# Tuning a nanobody against the UPF0102 protein HMPREF1628_08040

Target, UPF0102 protein HMPREF1628_08040 from Actinomycetaceae: MARTHRLGQVGEDLVAEYLTGLGWQILDRNYRRRGVELDIVARDPKRGIVFVEVKTRSARGAATAWESITEQKMRFLRRGAAVWLSEHERSGSVCMDAVVVKVRGSLADIEQRKGVL

Starting binder, a 120-residue nanobody: DVQLVESGGGLVQAGGSLRLSCAASGFTISTADTYWGRQAPGKGREWVSGILENGQIIAYASSVKGRFTISRDNAKNTLYLQMNNLKPEDTALYYCAKVDQSGGRLLSYWGQGTQVTVSS

Backbone model:
């Protein structure tokens, strides 16, 4: 099956691969429920469950992705994390990370910021 | 059965070059997401470089960008990592991996690795 991906899907696929390369386990992707969207849920051997927000940018318009995270977006993400945890009967320490992927043609760069959400 | 066998490691002086190979069996490398990782003694794993989207996207960790080149030979079902301008900080066990997607989860299958040691 040929895969055709939009820029955002490429970024999420790349981040998932990147995280497995760090020894993390991908638990869930593209989790959607009522008013909840989570990009990646993963287990870091050191920190436990980590909710990872992926921002993918092309060279065009790439300068300000991190500055677009509002208090409302943060509340949305925290609510999503709570819903996911409840659905999977989990509790304990929780972290939120952000990962920015910059795509230029066929090349990509990754920057991860831990504990930012 | 998925198998990944790395080779090409060794001892090299700083500034030198090595080419690592990863012979794959049990799957077709041209249709898989694959990457090179490394682990230095006493340190966590690092992701080095990967190929995804049927070879349409190639990505590098910032620490190796411009020095390392990932590639593959689909006829030989083999993944490569050309490493140039090697530094002592590149000393590590290098392994290749295949990413498999199943039921919304990602799993990595790793080879045993090949040791690269860069002396100053």

The site spans a target helix, from V10 to L22, and the loop and strand from S106 to I110. The helix mixes hydrophobic residues such as L14 and Y18 with the acidic D13 and E17. In the starting design, binder Y35, W47, L52 and V99 lie against this helix, while binder I58 makes backbone hydrogen bonds with target S106 and A108.

Numbering runs sequentially along each chain and follows no antibody scheme. Structures and binding outcomes alike are a prediction model's assessment of each variant, not measurements.

## 1. T34N

The binder is changed by T34N, and predicted binding is enhanced. Both threonine and asparagine at this CDR1 position only graze target E17, so the contacts do not explain the gain. The variant becomes the current lead.

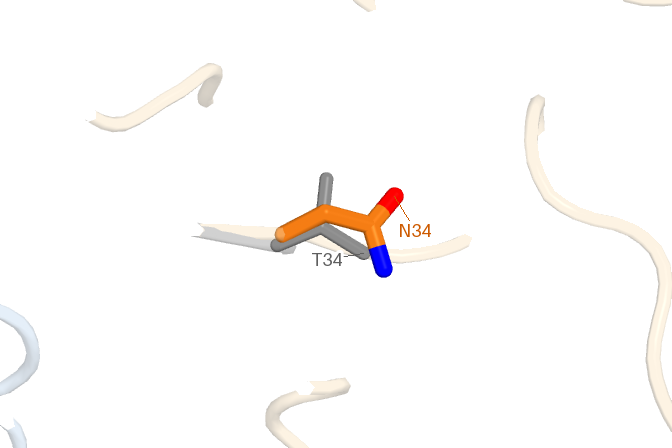
T34N, with the old side chain in gray and the new in orange; target residues, blue in other close-ups, are too distant to be drawn. The close-ups each come from a single predicted structure, whose polar contacts are dashed; the description keeps to bonds found in a majority of the models.

## 2. S108A

A change is made to the binder, S108A, and the outcome is a steep decline in predicted binding. In the current lead, this CDR3 serine is in marginal contact with target T20, as is the alanine that replaces it. Elsewhere, binder W47 loses a hydrogen bond to target E17, while binder D33, I57 and Y60 gain contacts. The cost of removing the hydroxyl may therefore be indirect.

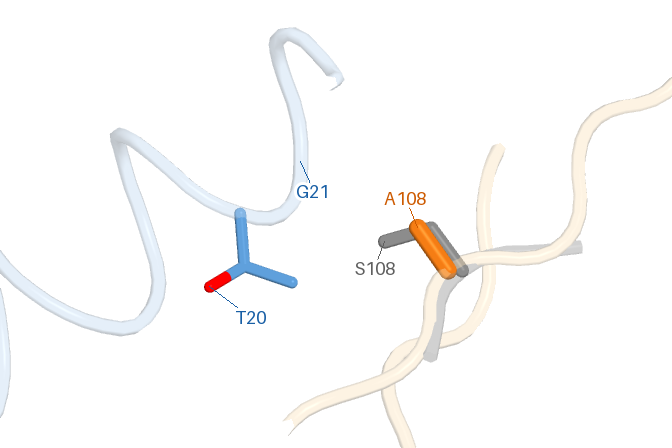
S108A near target T20 and G21, with the old binder laid onto the new pose.

## 3. G50R

In modelled binding, the G50R variant is severely impaired. This CDR2 glycine just reaches target E17. With arginine, the binder docks differently and the new side chain only brushes target T20 and G21. The earlier arrangement probably lacks room for so long a residue.

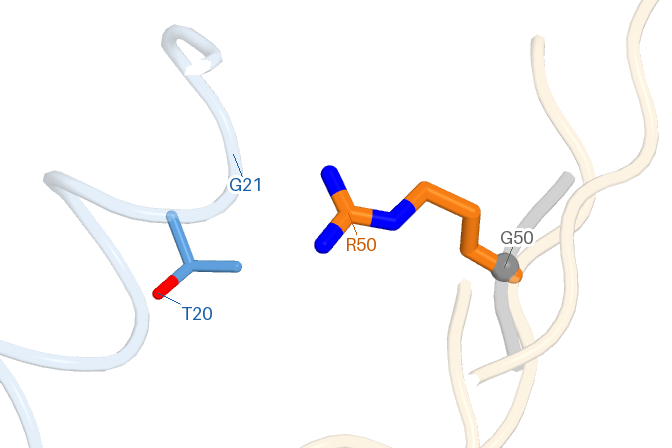
G50R near target T20 and G21, with the old binder superimposed on the new pose.

## 4. D33G

Computed against the current lead, D33G is negative for binding. The CDR1 aspartate sits near the like charge of target E17, and glycine removes that repulsion while keeping only faint contact. Added loop flexibility may cost more than the charge relief returns.

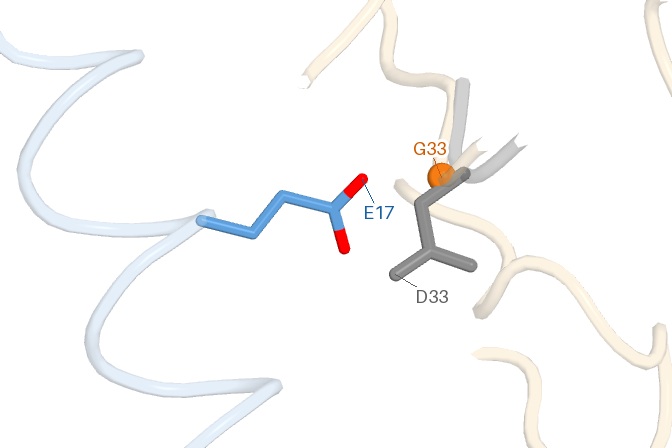
D33G beside target E17.

## 5. S108F

The binder is changed by S108F, and a large predicted impairment follows. Serine lightly touches target T20, whereas the phenylalanine variant cannot be placed reliably on the target. Both a small and a large nonpolar replacement fare badly, which suggests that serine's polarity matters here.

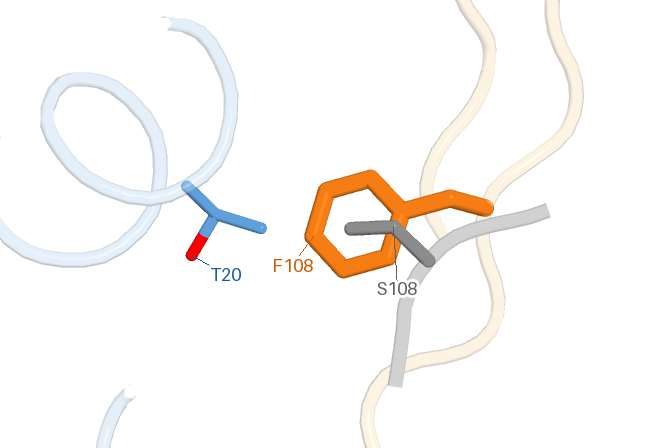
S108F beside target T20.

## 6. A59T

The change A59T brings a sharp decline in predicted binding. The CDR2 alanine nestles against target L14 and A108, between helix and strand. Threonine holds no consistent contact, and the binder shifts to another pose. A branched, polar side chain seems a poor fit for a space that suits a methyl group.

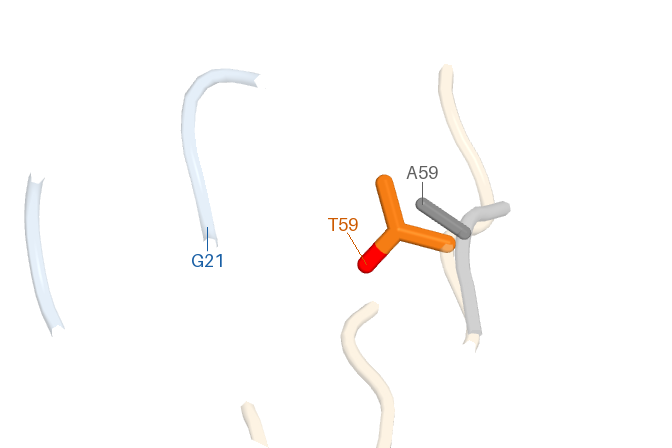
A59T with target G21, the old binder overlaid on the new pose.

## 7. I58L

The I58L variant is predicted to bind far less well. In CDR2, I58 pairs its backbone with target S106 and A108 and rests against L107. With leucine, the docking is too uncertain to assign contacts. Isoleucine's β-branching favors an extended backbone, so it may help hold this segment in shape for strand pairing.

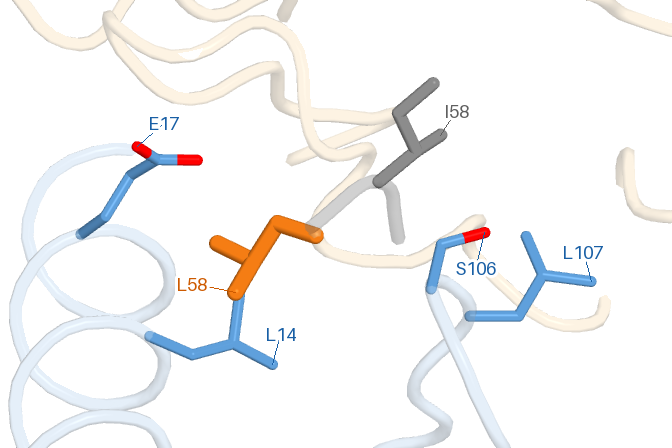
I58L laid onto the earlier pose, with target L14, E17, S106 and L107.

## 8. G50S

Computed against the current lead, G50S is positive for binding. Where glycine hardly meets target E17, serine forms a hydrogen bond to it. Binder W47 gives up its own hydrogen bond to E17, and binder D33 comes near the like charge of target D13. A small hydroxyl donor appears to serve the glutamate well enough to outweigh these costs. The current lead now carries T34N+G50S.

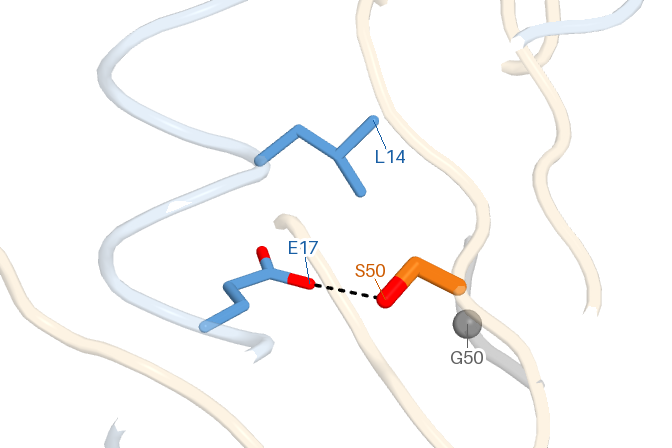
G50S with target L14 and E17.

## 9. I57H

The binder is changed by I57H, and modelled binding falls steeply. The CDR2 isoleucine lies against target V10 and S106, bridging helix and loop. The histidine variant has no dependable placement. Its flat, polar ring is probably a poor substitute for an aliphatic side chain on this largely nonpolar patch.

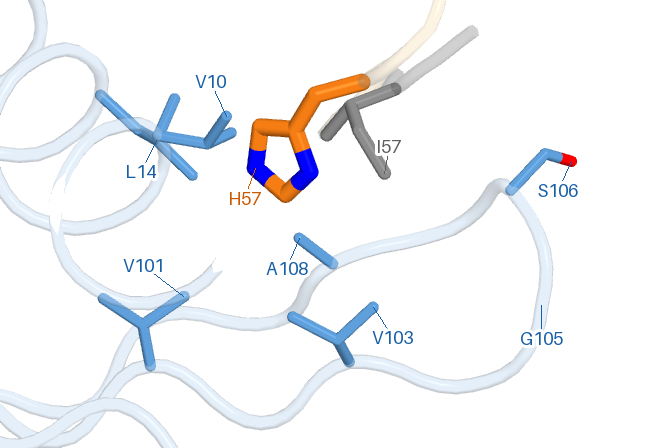
I57H laid onto the earlier pose, among target residues including V10, L14, V103 and S106.

## 10. S50N

The change S50N gives a decline in predicted binding. Asparagine keeps the hydrogen bond to target E17 and adds packing on L14. Other contacts appear, including a salt bridge from binder E53 to target R3, but binder Y35 no longer packs against E17. The larger amide may crowd its neighbors, consistent with the size limit suggested by arginine.

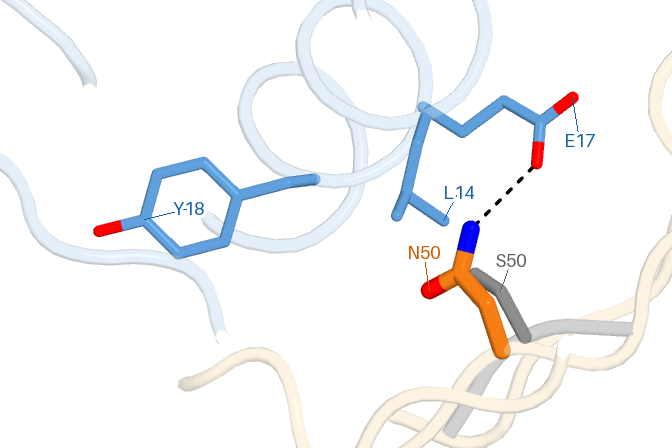
S50N with target L14, E17 and Y18.

## 11. L52K

In modelled binding, the L52K variant is impaired. The CDR2 leucine covers target D13 and L14. Lysine keeps the L14 contact and forms a salt bridge with target E17, but the D13 packing goes, as does binder Y60's contact with target L107. The ion pair may not repay the cost of partly burying a charge.

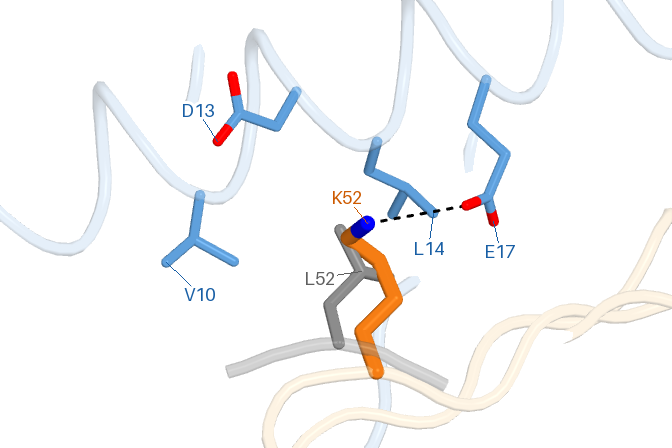
L52K with target V10, D13, L14 and E17.

## 12. L52Y

Computed against the current lead, L52Y is strongly negative for binding. Leucine's fit against target D13 and L14 gives way to a complex with no well-defined arrangement. Together with the lysine result, this suggests that position 52 suits a nonpolar side chain of moderate size.

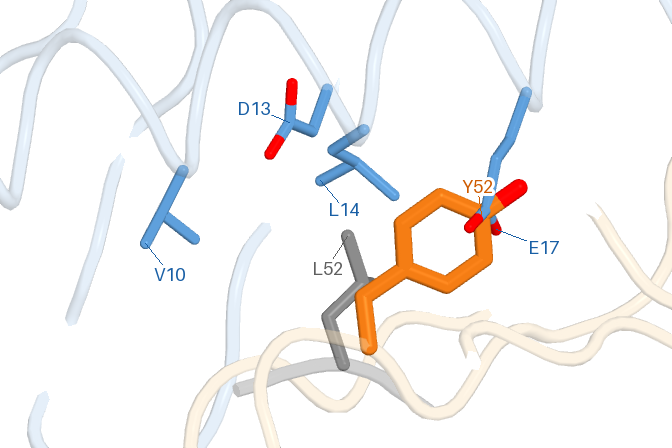
L52Y laid onto the earlier pose, with target V10, D13, L14 and E17.

## 13. Y35R

The binder is changed by Y35R, and a large loss of predicted binding follows. The CDR1 tyrosine lies over target E17 and G21, where glycine's lack of a side chain leaves room for a ring. The arginine variant yields no trustworthy pose. A charge complementary to E17 apparently cannot replace that fit.

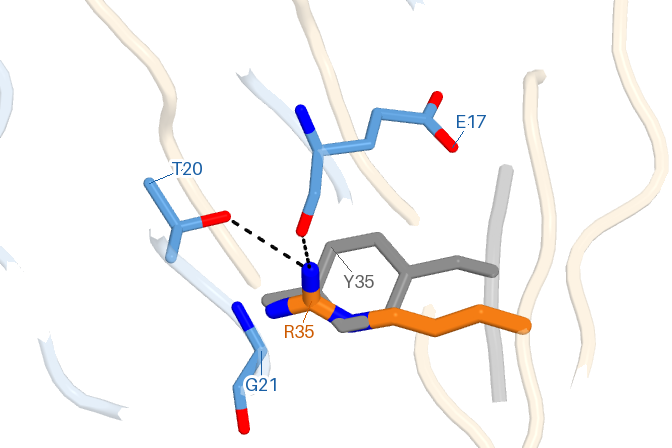
Y35R with target E17, T20 and G21.

## 14. E53R

The change E53R gives an improvement in predicted binding. Neither residue at this CDR2 position keeps a lasting contact with the target. Elsewhere, binder N34 gains a backbone hydrogen bond to target E17, and binder D33 is no longer close to that glutamate. Less negative charge facing an acidic helix is a plausible cause. The current lead now carries T34N+G50S+E53R.

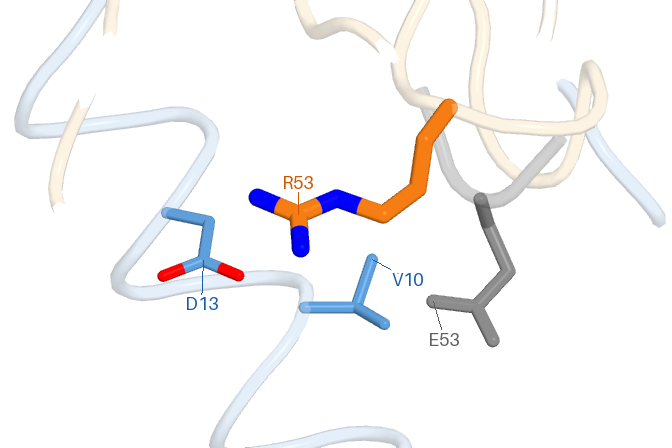
E53R with target V10 and D13.

## 15. R53Y

In modelled binding, the R53Y variant is about unchanged. Arginine has no regular partner, while tyrosine touches target R3, H5, V10 and D13 and hydrogen-bonds to D13. These added contacts bring no net benefit. The similar results for two such different residues suggest that removing the glutamate is what matters. The current lead keeps R53.

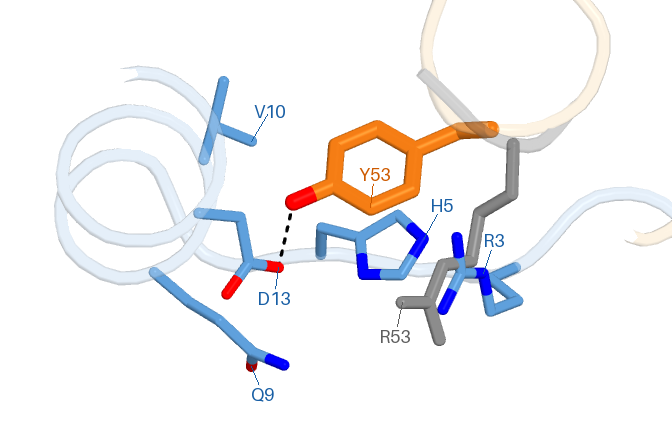
R53Y with target R3, H5, Q9, V10 and D13.

## 16. V99K

Computed against the current lead, V99K is strongly negative for binding. The CDR3 valine sits against target E17. Lysine could in principle pair with that acid, but the variant does not settle into a credible complex. With binder N34, Y35 and S50 already around E17, there may be little space for a long, charged side chain.

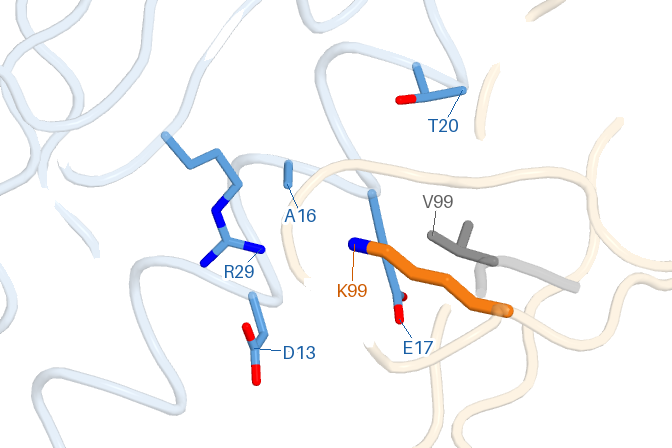
V99K with target D13, A16, E17, T20 and R29.

## 17. Y35E

The binder is changed by Y35E, and predicted binding is impaired. Tyrosine packs against target E17, T20 and G21, whereas glutamate only skims these and Y18. Binder N34 and S50 both lose their hydrogen bonds to E17, and binder D33 is again near its charge. Since replacements of either charge do worse, loss of the ring is the likely common cause, perhaps compounded here by repulsion.

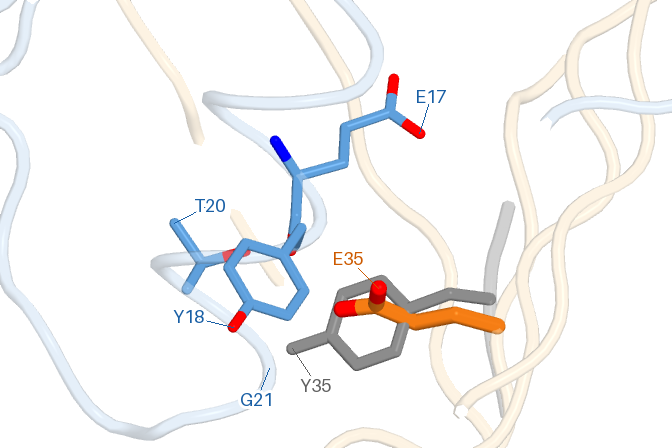
Y35E with target E17, Y18, T20 and G21.

## The final design

The best design in the series is T34N+G50S+E53R. It is predicted to bind far better than the start, and its interface is modelled with confidence.

Final sequence: DVQLVESGGGLVQAGGSLRLSCAASGFTISTADNYWGRQAPGKGREWVSSILRNGQIIAYASSVKGRFTISRDNAKNTLYLQMNNLKPEDTALYYCAKVDQSGGRLLSYWGQGTQVTVSS

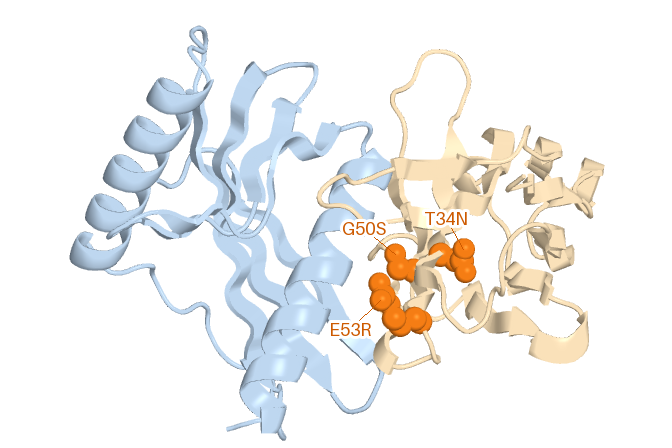
The whole final complex, with the target in pale blue, the binder in pale orange and the side chains of T34N+G50S+E53R as orange spheres.

## What this target wants from a binder

The predictions favor neutral hydrogen-bond donors and close packing around target E17. Binder S50 and the backbone of N34 supply the hydrogen bonds, while the aromatic Y35 and compact V99 supply the packing. Position 50 does best small and polar, with serine ahead of glycine, asparagine and arginine.

Across target V10, L14 and the neighboring strand, they favor closely fitted aliphatic residues in CDR2: leucine at 52, isoleucine at 57 and alanine at 59, with the β-branched I58 pairing backbone to backbone. Binder W47 on target Y18, G21 and I110, and the salt bridge from binder K65 to target D109, also belong to the modelled interface, though no trial tests them. At the margins, the predictions prefer keeping binder D33 and S108, and having arginine or tyrosine instead of glutamate at 53.

They disfavor extra bulk at binder positions 52 and 59, histidine at 57, and charged replacements at 35, 50, 52 or 99, even where the acidic helix seems to invite a positive charge. Extra contacts alone are no guarantee of better predicted binding.